The target was a DUF1642 domain-containing protein from Listeria.

Target sequence: MTQKFQVGDRVQVIAESRLLTKKILEIDKDGEMYRIGTSSDNRWIHIYDLAPAQELFEVPQWFDDAYKEVISTYGDSESAKTQMIYYISRAGNGFAFYLDHSDTRVSYVDGATGYVTSNTMKLINAVQHGYTVEKEPLYRVPLTDEGRDGLLIALSYDEETDDSYEVVHVLSQVFSEENFYKLTEKQIRAYDERYWAFAVPVEEGEG

Starting binder sequence: MESDKDLRKKALKILEKLKKAHGTKEVRDLADEALEIIKEIKSRSDKKKLLQILSSVVRETIQRIEEEQ

Here is the predicted structure of the unmutated complex.
């Protein structure tokens, strides 16, 4: 393998008797020396002292939401990390996963405690070093074709109302643009299992 | 710059014109005009209500036009 890395890649530095994850900022013309770090704190390292960084751990959206709530509550990045690590560690030691400051005493999903317990060290690492968020697929549920009046019948979901689900006539442009008509598989099946047969995936990057 | 109150008033004016429309082209043009105004509304609840009203008015107006033919 003659070329291993590109600008923008994350790498581990083997030098100095420890592994540090850094970003490649620049590569010399011979591809042997790499400038790594940040714009304000960087240095040139030889390719022999670099290894690929591990990919970031992927977390569910509810975990990211919980961490953002901790960040909102504590404000300070280091304080928020410390507090989130405490909550993760508490679950790893046989307690439930919950946030002390949430009015709802957040049980974000069934199985959240089990997930945190099973992934305790990975989640601590993820809070310290970053993570990616698993995207949940969304679907539209058109029940009819668009009529010549530009309307169709579709399932809608609005979690902010008491009657969250509606089956309504909707203009096709509104149907294509509004989030009310983009539901998860769980939401669709919970309303009526038969409606899942009508589900059409929302393509990534649709506006 | 416009408040939701002003935008809602504009949208409702267009909806009243739409109810009196005489052809499918006029319905489409007025619906597009209303959509552009409603998109700018910041309140999620007000926007949702107006979009539902727009869809209902379009459907009823097209039904009326078709019955008159």
């Amino acid at each position: 393998m003659t070329q291993k890395f590109q600008v923008g890649d994350r790498v581990q530095v083997i030098a100095e008797s420890r592994l540090l994850t850094k970003k490649i900022l620049e590569i010399d013309k011979d591809g042997e020396m790499y400038r790594i770090g940040t714009s304000s704190d960087n240095r040139w390292i030889h390719i022999y002292d670099l290894a690929p960084a591990q990919e970031l751990f992927e977390v569910p959206q509810w975990f990211d939401d919980a961490y953002k709530e901790v960040i909102s509550t504590y404000g300070d990045s280091e304080s928020a990390k410390t507090q989130m690590i405490y909550y993760i560690s508490r679950a790893g030691n046989g307690f439930a996963f919950y946030l002390d400051h949430s009015d709802t005493r957040v049980s974000y999903v069934d199985g959240a405690t089990g997930y945190v317990t099973s992934n305790t060290m990975k989640l601590i690492n993820a809070v310290q070093h970053g993570y990616t968020v698993e995207k949940e697929p969304l679907y539209r549920v058109p029940l009819t074709d668009e009529g010549r009046d530009g309307l169709l019948i579709a399932l809608s979901y609005d979690e902010e109302t008491d009657d969250s689900y509606e089956v309504v006539h909707v203009l096709s442009q509104v149907f294509s643009e509004e989030n009310f008509y983009k539901l998860t598989e769980k939401q669709i099946r919970a309303y009526d299992e038969r409606y899942w047969a009508f589900a059409v995936p929302v393509e990534e990057g649709e506006g | 710059m416009e408040s939701d109150k002003d935008l809602r008033k504009k949208a409702l004016k267009i909806l009243e014109k739409l109810k009196k429309a005489h052809g499918t082209k006029e319905v489409r043009d007025l619906a597009d005009e209303a959509l552009e105004i409603i998109k700018e509304i910041k309140s999620r609840s007000d926007k949702k209500k107006l979009l539902q009203i727009l869809s209902s008015v379009v459907r009823e107006t097209i039904q009326r036009i078709e019955e008159e033919q």

Every structure and binding outcome described here came from computational prediction, not from measurement.

In the presence of p.Val58Asn + p.Glu66Lys, predicted binding was greatly diminished relative to the starting binder. On the binder's third helix, Val58 had rested against the target's Leu151 and Leu171, while Glu66 had formed a salt bridge with target Arg148. The mutant could not be placed reliably. A polar amide beside leucines and a lysine facing arginine were both plausible liabilities, but their effects could not be separated.

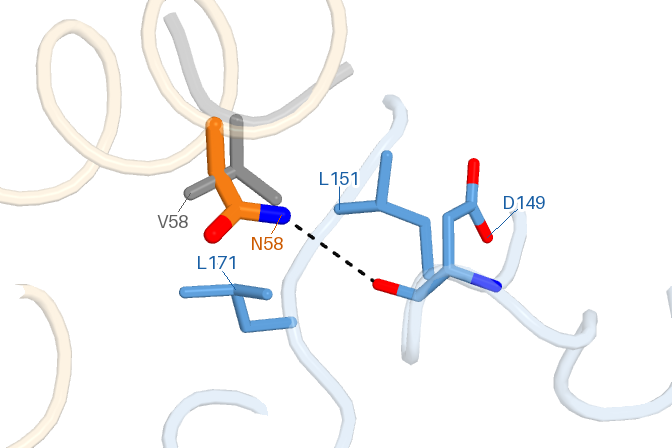
The p.Val58Asn site near target Asp149, Leu151 and Leu171, with the old side chain in gray, the new one in orange and target residues in blue. Only one of the repeated predictions is pictured each time, with dashes for its possible hydrogen bonds; some don't hold up in repeat predictions, and the text doesn't count them.

The predicted affinity conferred by p.Ile62Tyr exceeded that of the starting binder. Both side chains, late in the third helix, lay against Asp149 in a target loop, so the contacts did not explain the gain. A broad ring with a hydroxyl may have suited this polar surface better than a purely aliphatic group. This design became the current lead.

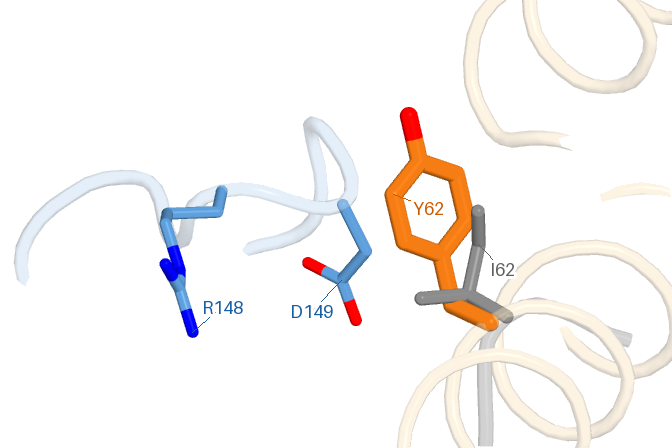
The p.Ile62Tyr mutation with target Arg148 and Asp149.

According to the prediction, p.Ser55Glu made the binder far worse at holding the target. Ser55, midway along the third helix, had hydrogen-bonded to the backbone of target Leu171, and no dependable complex emerged with glutamate. Serine's short reach suggested a close approach to the target strand, with little room for a longer, charged group.

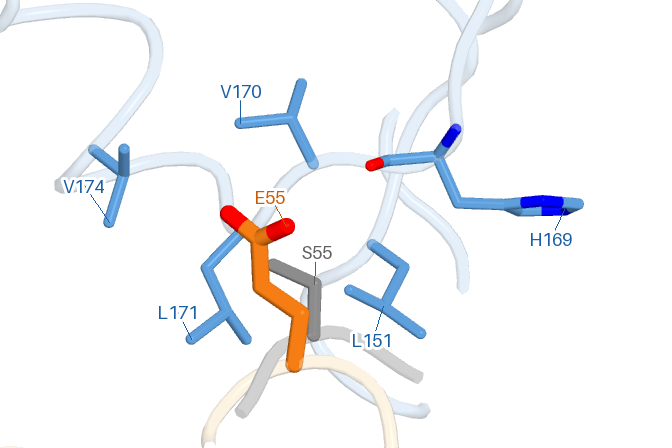
The p.Ser55Glu mutation with target Leu151, His169, Val170, Leu171 and Val174.

The p.Asp32His + p.Val58Glu form of the binder was predicted to grip the target much less tightly than the current lead, and its binding position was uncertain. Asp32, on the second helix, had only grazed target Gln173, whereas Val58 had met the target's leucine pair. The cost of burying a carboxylate against leucines made position 58 the likelier cause, although neither mutation was tested alone.

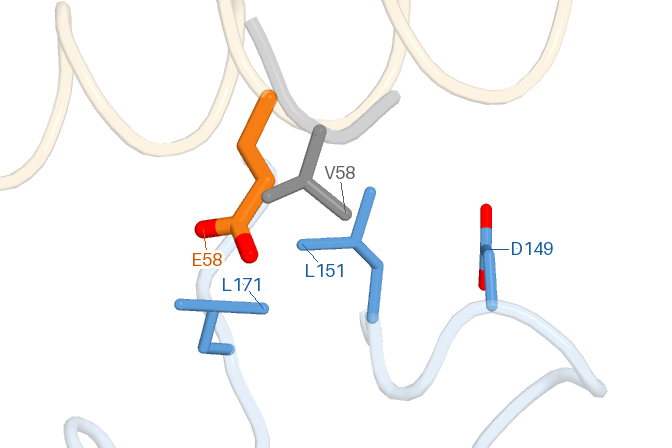
The p.Val58Glu mutation with target Asp149, Leu151 and Leu171.

Swapped into the current lead, p.Ser55Arg severely impaired predicted binding. The hydroxyl that had bonded to the target's Leu171 backbone was gone, and no reliable arrangement was found. Since long side chains of either charge had now fared badly here, size seemed more important than the sign of the charge.

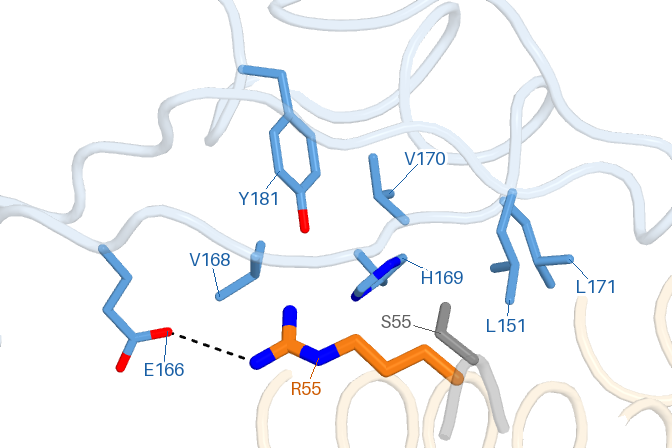
The p.Ser55Arg mutation amid target Leu151, Glu166, Val168 to Leu171, and Tyr181.

Where p.Arg44Lys was made, the binder's predicted affinity slipped. Early in the third helix, Arg44 had formed salt bridges with target Asp158 and Glu160 and had leaned on Glu160 and Phe180. Lysine kept the charge but made no persistent contact. Arginine's longer reach and flat guanidinium group probably served better to span carboxylates and cover an aromatic ring.

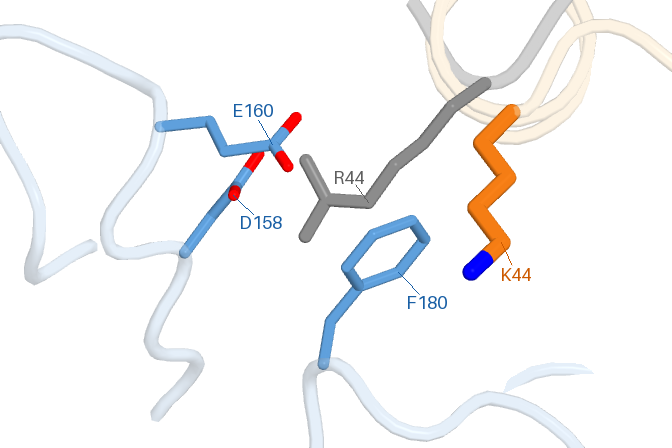
The p.Arg44Lys mutation with target Asp158, Glu160 and Phe180.

With p.Leu51Ala + p.Arg59Gln present, binding appeared much weaker in the prediction, which gave no trustworthy complex. Binder Leu51 had nestled against target Val174 and Glu178, and Arg59 had lain along target Leu151 and His169, hydrogen-bonding to the histidine. Both mutations shortened side chains that covered the target, and either could have accounted for the loss.

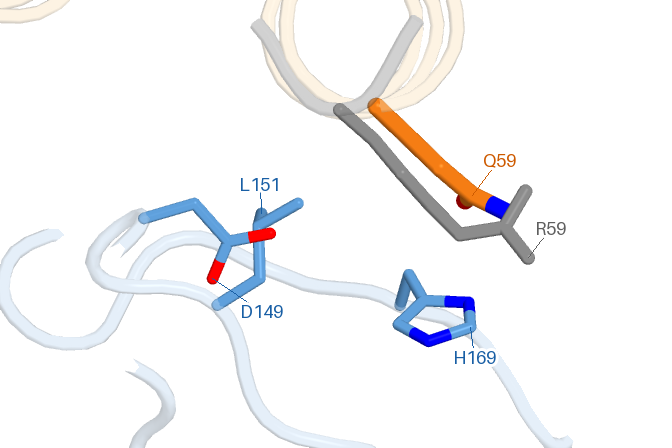
The p.Arg59Gln mutation with target Asp149, Leu151 and His169.

The computed affinity conferred by p.Lys48Asn trailed that of the current lead by a wide margin. From the third helix, Lys48 had extended along target Phe180 and Asp158, forming a salt bridge with the aspartate. The asparagine variant had no well-defined position on the target. Short and neutral, asparagine presumably lacked both the reach and the charge for this acidic loop.

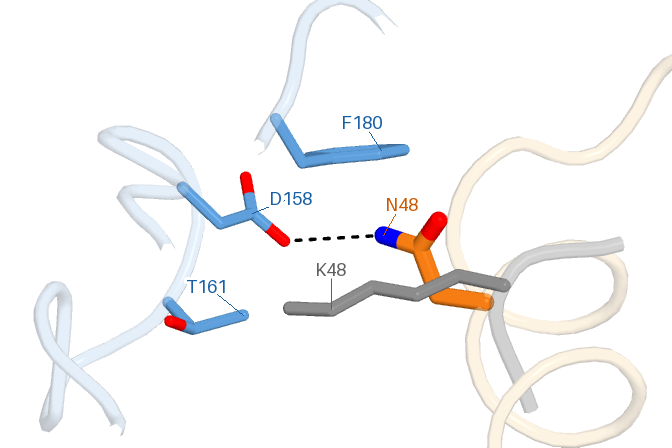
The p.Lys48Asn mutation with target Asp158, Thr161 and Phe180.

In the prediction, p.Lys47Arg + p.Tyr62Asn left the binder far less able to hold the target, with no convincing bound structure. Binder Lys47 had formed a salt bridge with target Glu178, and Tyr62 had covered target Asp149. Arginine could in principle have kept the salt bridge, so loss of the ring was the more obvious suspect, though an unproven one.

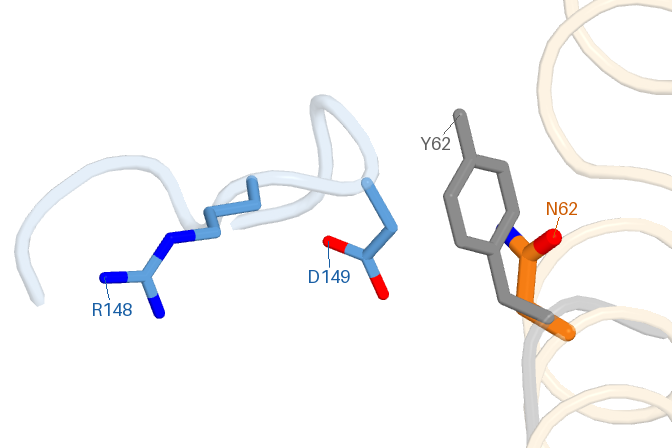
The p.Tyr62Asn mutation with target Arg148 and Asp149.

The p.Lys48Arg + p.Val58Ile form was expected to grip the target more tightly than the current lead. In place of lysine's salt bridge with target Asp158, Arg48 hydrogen-bonded to Ser156, Thr161 and the backbones of Asp163 and Ser164, while resting against Asp158, Glu166 and Phe180. Guanidinium can donate hydrogen bonds in several directions, which probably suited this oxygen-rich loop. Ile58 kept valine's leucine partners with slightly more hydrocarbon.

Elsewhere, binder Leu35 reached target Val174, Ser55 moved its backbone hydrogen bond from target Leu171 to His169, and Arg59 lost its hydrogen bond to His169. The credit could not be divided, and both mutations passed into the current lead.

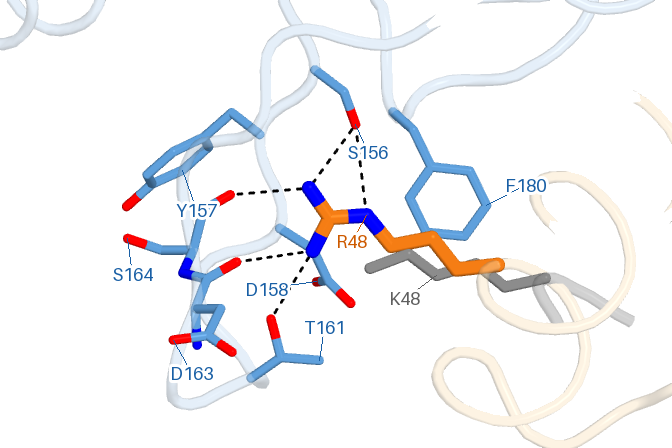
The p.Lys48Arg mutation with target Ser156, Tyr157, Asp158, Thr161, Asp163, Ser164 and Phe180.

Introduced into the current lead, p.Leu35Ile left predicted binding essentially unaltered. On the second helix, isoleucine retained leucine's contact with target Val174 and also touched Leu171, while binder Lys47 and Leu51 settled against target Phe180. These additions brought no evident benefit. Either hydrophobic isomer seemed adequate, and Leu35 was kept.

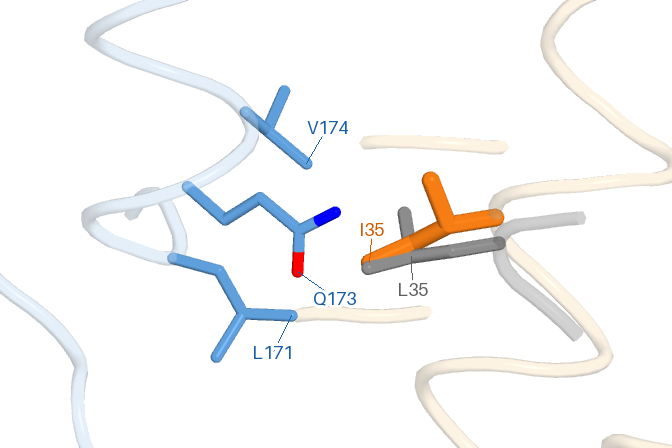
The p.Leu35Ile mutation with target Leu171, Gln173 and Val174.

Where p.Lys47Tyr + p.Gln52Ile was introduced, computed affinity declined. Tyr47 lay against target Glu178 and Phe180 but replaced the salt bridge to Glu178 with a hydrogen bond. Ile52, in the middle of the third helix, retained glutamine's contact with target Val168 but could not hydrogen-bond to Glu166. The added nonpolar surface apparently did not compensate for the polar interactions surrendered.

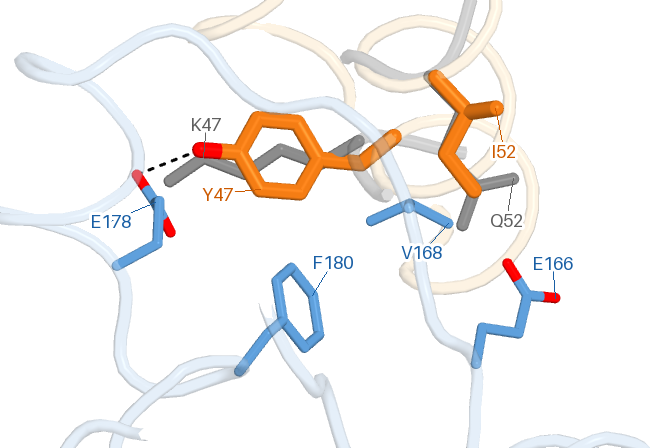
The p.Lys47Tyr + p.Gln52Ile mutations with target Glu166, Val168, Glu178 and Phe180.

In the presence of p.Gln52Trp + p.Ser55His, modelled binding was sharply diminished. Trp52 touched target Val168 but lost the hydrogen bond to Glu166. His55 spread well beyond serine's footprint, meeting target Leu151, His169, Val170, Leu171 and Val174 and bonding to the backbones of His169 and Leu171. More contact did not mean a better design: the rings may have crowded the strand, or the missing Glu166 bond may have outweighed the additions.

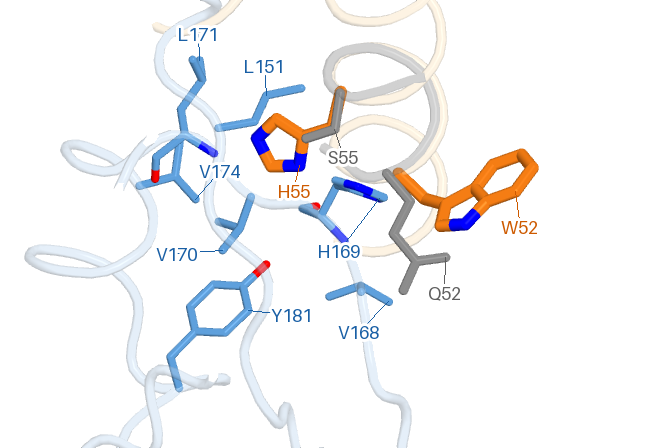
The p.Gln52Trp + p.Ser55His mutations with target Leu151, Val168 to Leu171, Val174 and Tyr181.

The predicted affinity conferred by p.Gln52Glu + p.Ile58Val fell far short of the current lead's. Glu52 put a negative charge beside target Glu166, where glutamine had offered a hydrogen bond. Val58 kept target Leu171 but no longer reached Leu151, and binder Ser55 disengaged from target His169. Because valine had served in earlier leads, charge repulsion seemed the larger problem.

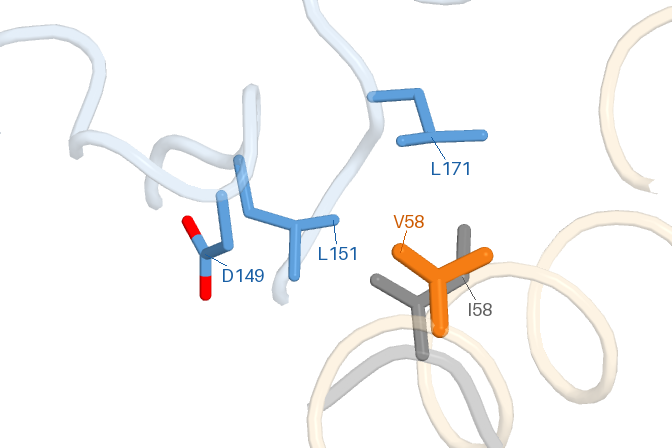
The p.Ile58Val mutation with target Asp149, Leu151 and Leu171.

According to the prediction, p.Gln52Asn + p.Ser55Ala made the binder better at holding the target. Asn52 preserved the hydrogen bond to target Glu166 while giving up Val168. Ala55 still rested on target His169, showing that serine's backbone hydrogen bond was dispensable here. Binder Arg48 gained a salt bridge with Glu166, and Lys47 and Leu51 met target Phe180, as they had with p.Leu35Ile to no advantage. Smaller side chains may have let the helix seat more snugly, aided by alanine's helical preference. The pair was adopted together into the current lead.

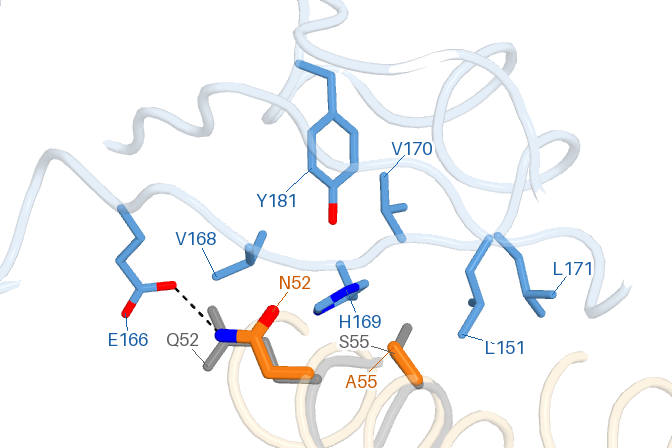
The p.Gln52Asn + p.Ser55Ala mutations with target Leu151, Glu166, Val168 to Leu171, and Tyr181.

The p.Leu35Gln + p.Asn52Asp form was computed to grip the target far less tightly. Gln35 touched target Leu171 instead of Val174, bringing an amide to a nonpolar patch. Asp52, like Glu52 before it, faced target Glu166 with the same charge. Binder Arg48 also lost its hold on target Asp158, Thr161 and the Ser156 backbone. Repulsion may have disturbed this neighboring network, although the contribution of Gln35 remained unknown.

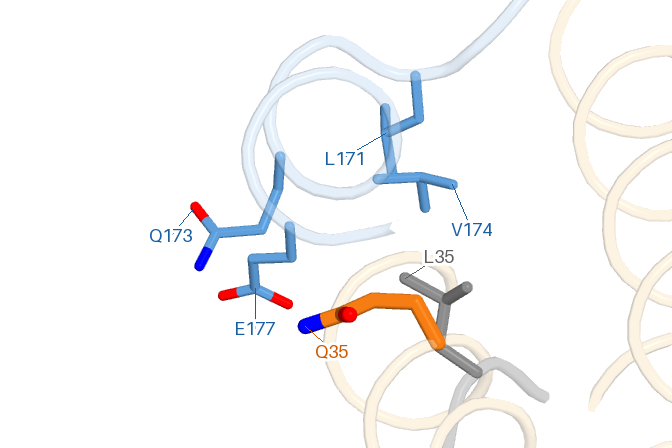
The p.Leu35Gln mutation with target Leu171, Gln173, Val174 and Glu177.

Swapped into the current lead, p.Leu51Met + p.Arg59Ser impaired predicted binding. Met51 kept target Val174 and Glu178 but lost leucine's contact with Phe180. Ser59 merely brushed target Asp149 and Leu151, whereas arginine had stretched across Leu151 and His169. Reduced coverage at either site could have explained the decline.

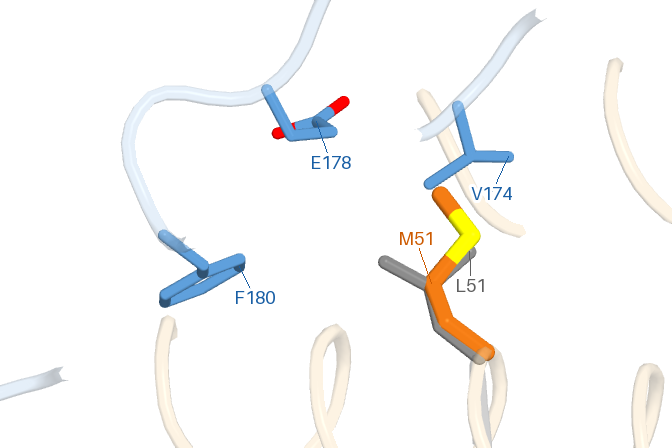
The p.Leu51Met mutation with target Val174, Glu178 and Phe180.

Where p.Ala55Ile was made, predicted affinity dropped steeply. Alanine had fitted against target His169, but with isoleucine the binder could not be positioned with any certainty. Acidic, basic and now hydrophobic enlargements had each fared badly on their own, which pointed to a lack of space.

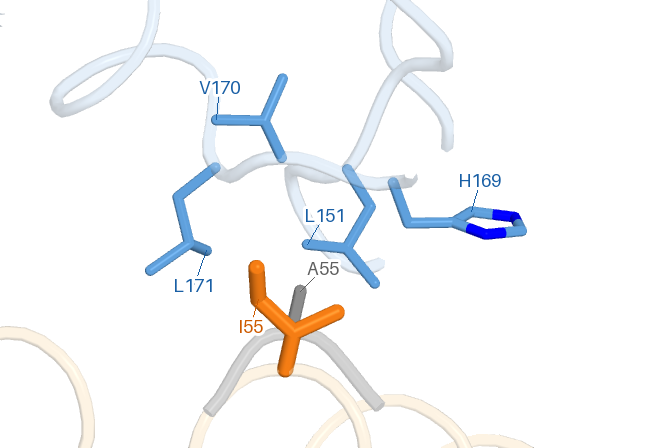
The p.Ala55Ile mutation with target Leu151, His169, Val170 and Leu171.

The best design overall carried p.Lys48Arg + p.Gln52Asn + p.Ser55Ala + p.Val58Ile + p.Ile62Tyr. It was predicted to bind far better than the starting binder, through a confidently modelled interface.

Final binder sequence: MESDKDLRKKALKILEKLKKAHGTKEVRDLADEALEIIKEIKSRSDKRKLLNILASVIRETYQRIEEEQ

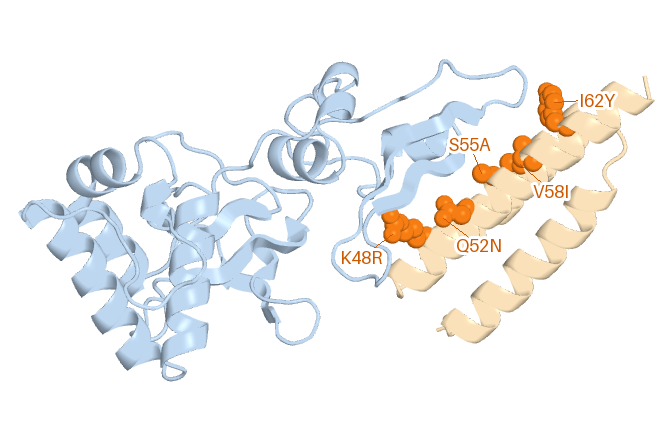
The whole final complex, with the target in pale blue, the binder in pale orange and side chains that differ from the start as orange spheres.

The predictions favored a binder whose third helix carried most of the interface, beginning with long, basic side chains against the target's acidic loops. Arg44 paired with target Asp158 and lay on Phe180, Lys47 paired with Glu178, and Arg48 threaded hydrogen bonds through the stretch from Ser156 to Ser164 while pairing with Glu166. Near the middle of the helix, they favored a neutral amide at position 52, facing target Glu166, and a very small residue at 55, facing His169.

Hydrophobic side chains were favored around this center: Leu51 against target Val174 and Phe180, and Ile58 against Leu151 and Leu171. Farther along, the long Arg59 covered target Leu151 and His169, and Tyr62 lay on Arg148 and Asp149, hydrogen-bonding to the Arg148 backbone. The second helix added leucine or isoleucine at 35, beside target Val174, and a salt bridge from Lys39 to target Glu177.

The clearest things to avoid, by prediction, were bulk at binder position 55, lysine at 44 and a short, neutral residue at 48. Paired mutations also argued, less directly, against an acid at 52, polar groups at 35 or 58, and shorter side chains at 51, 59 or 62.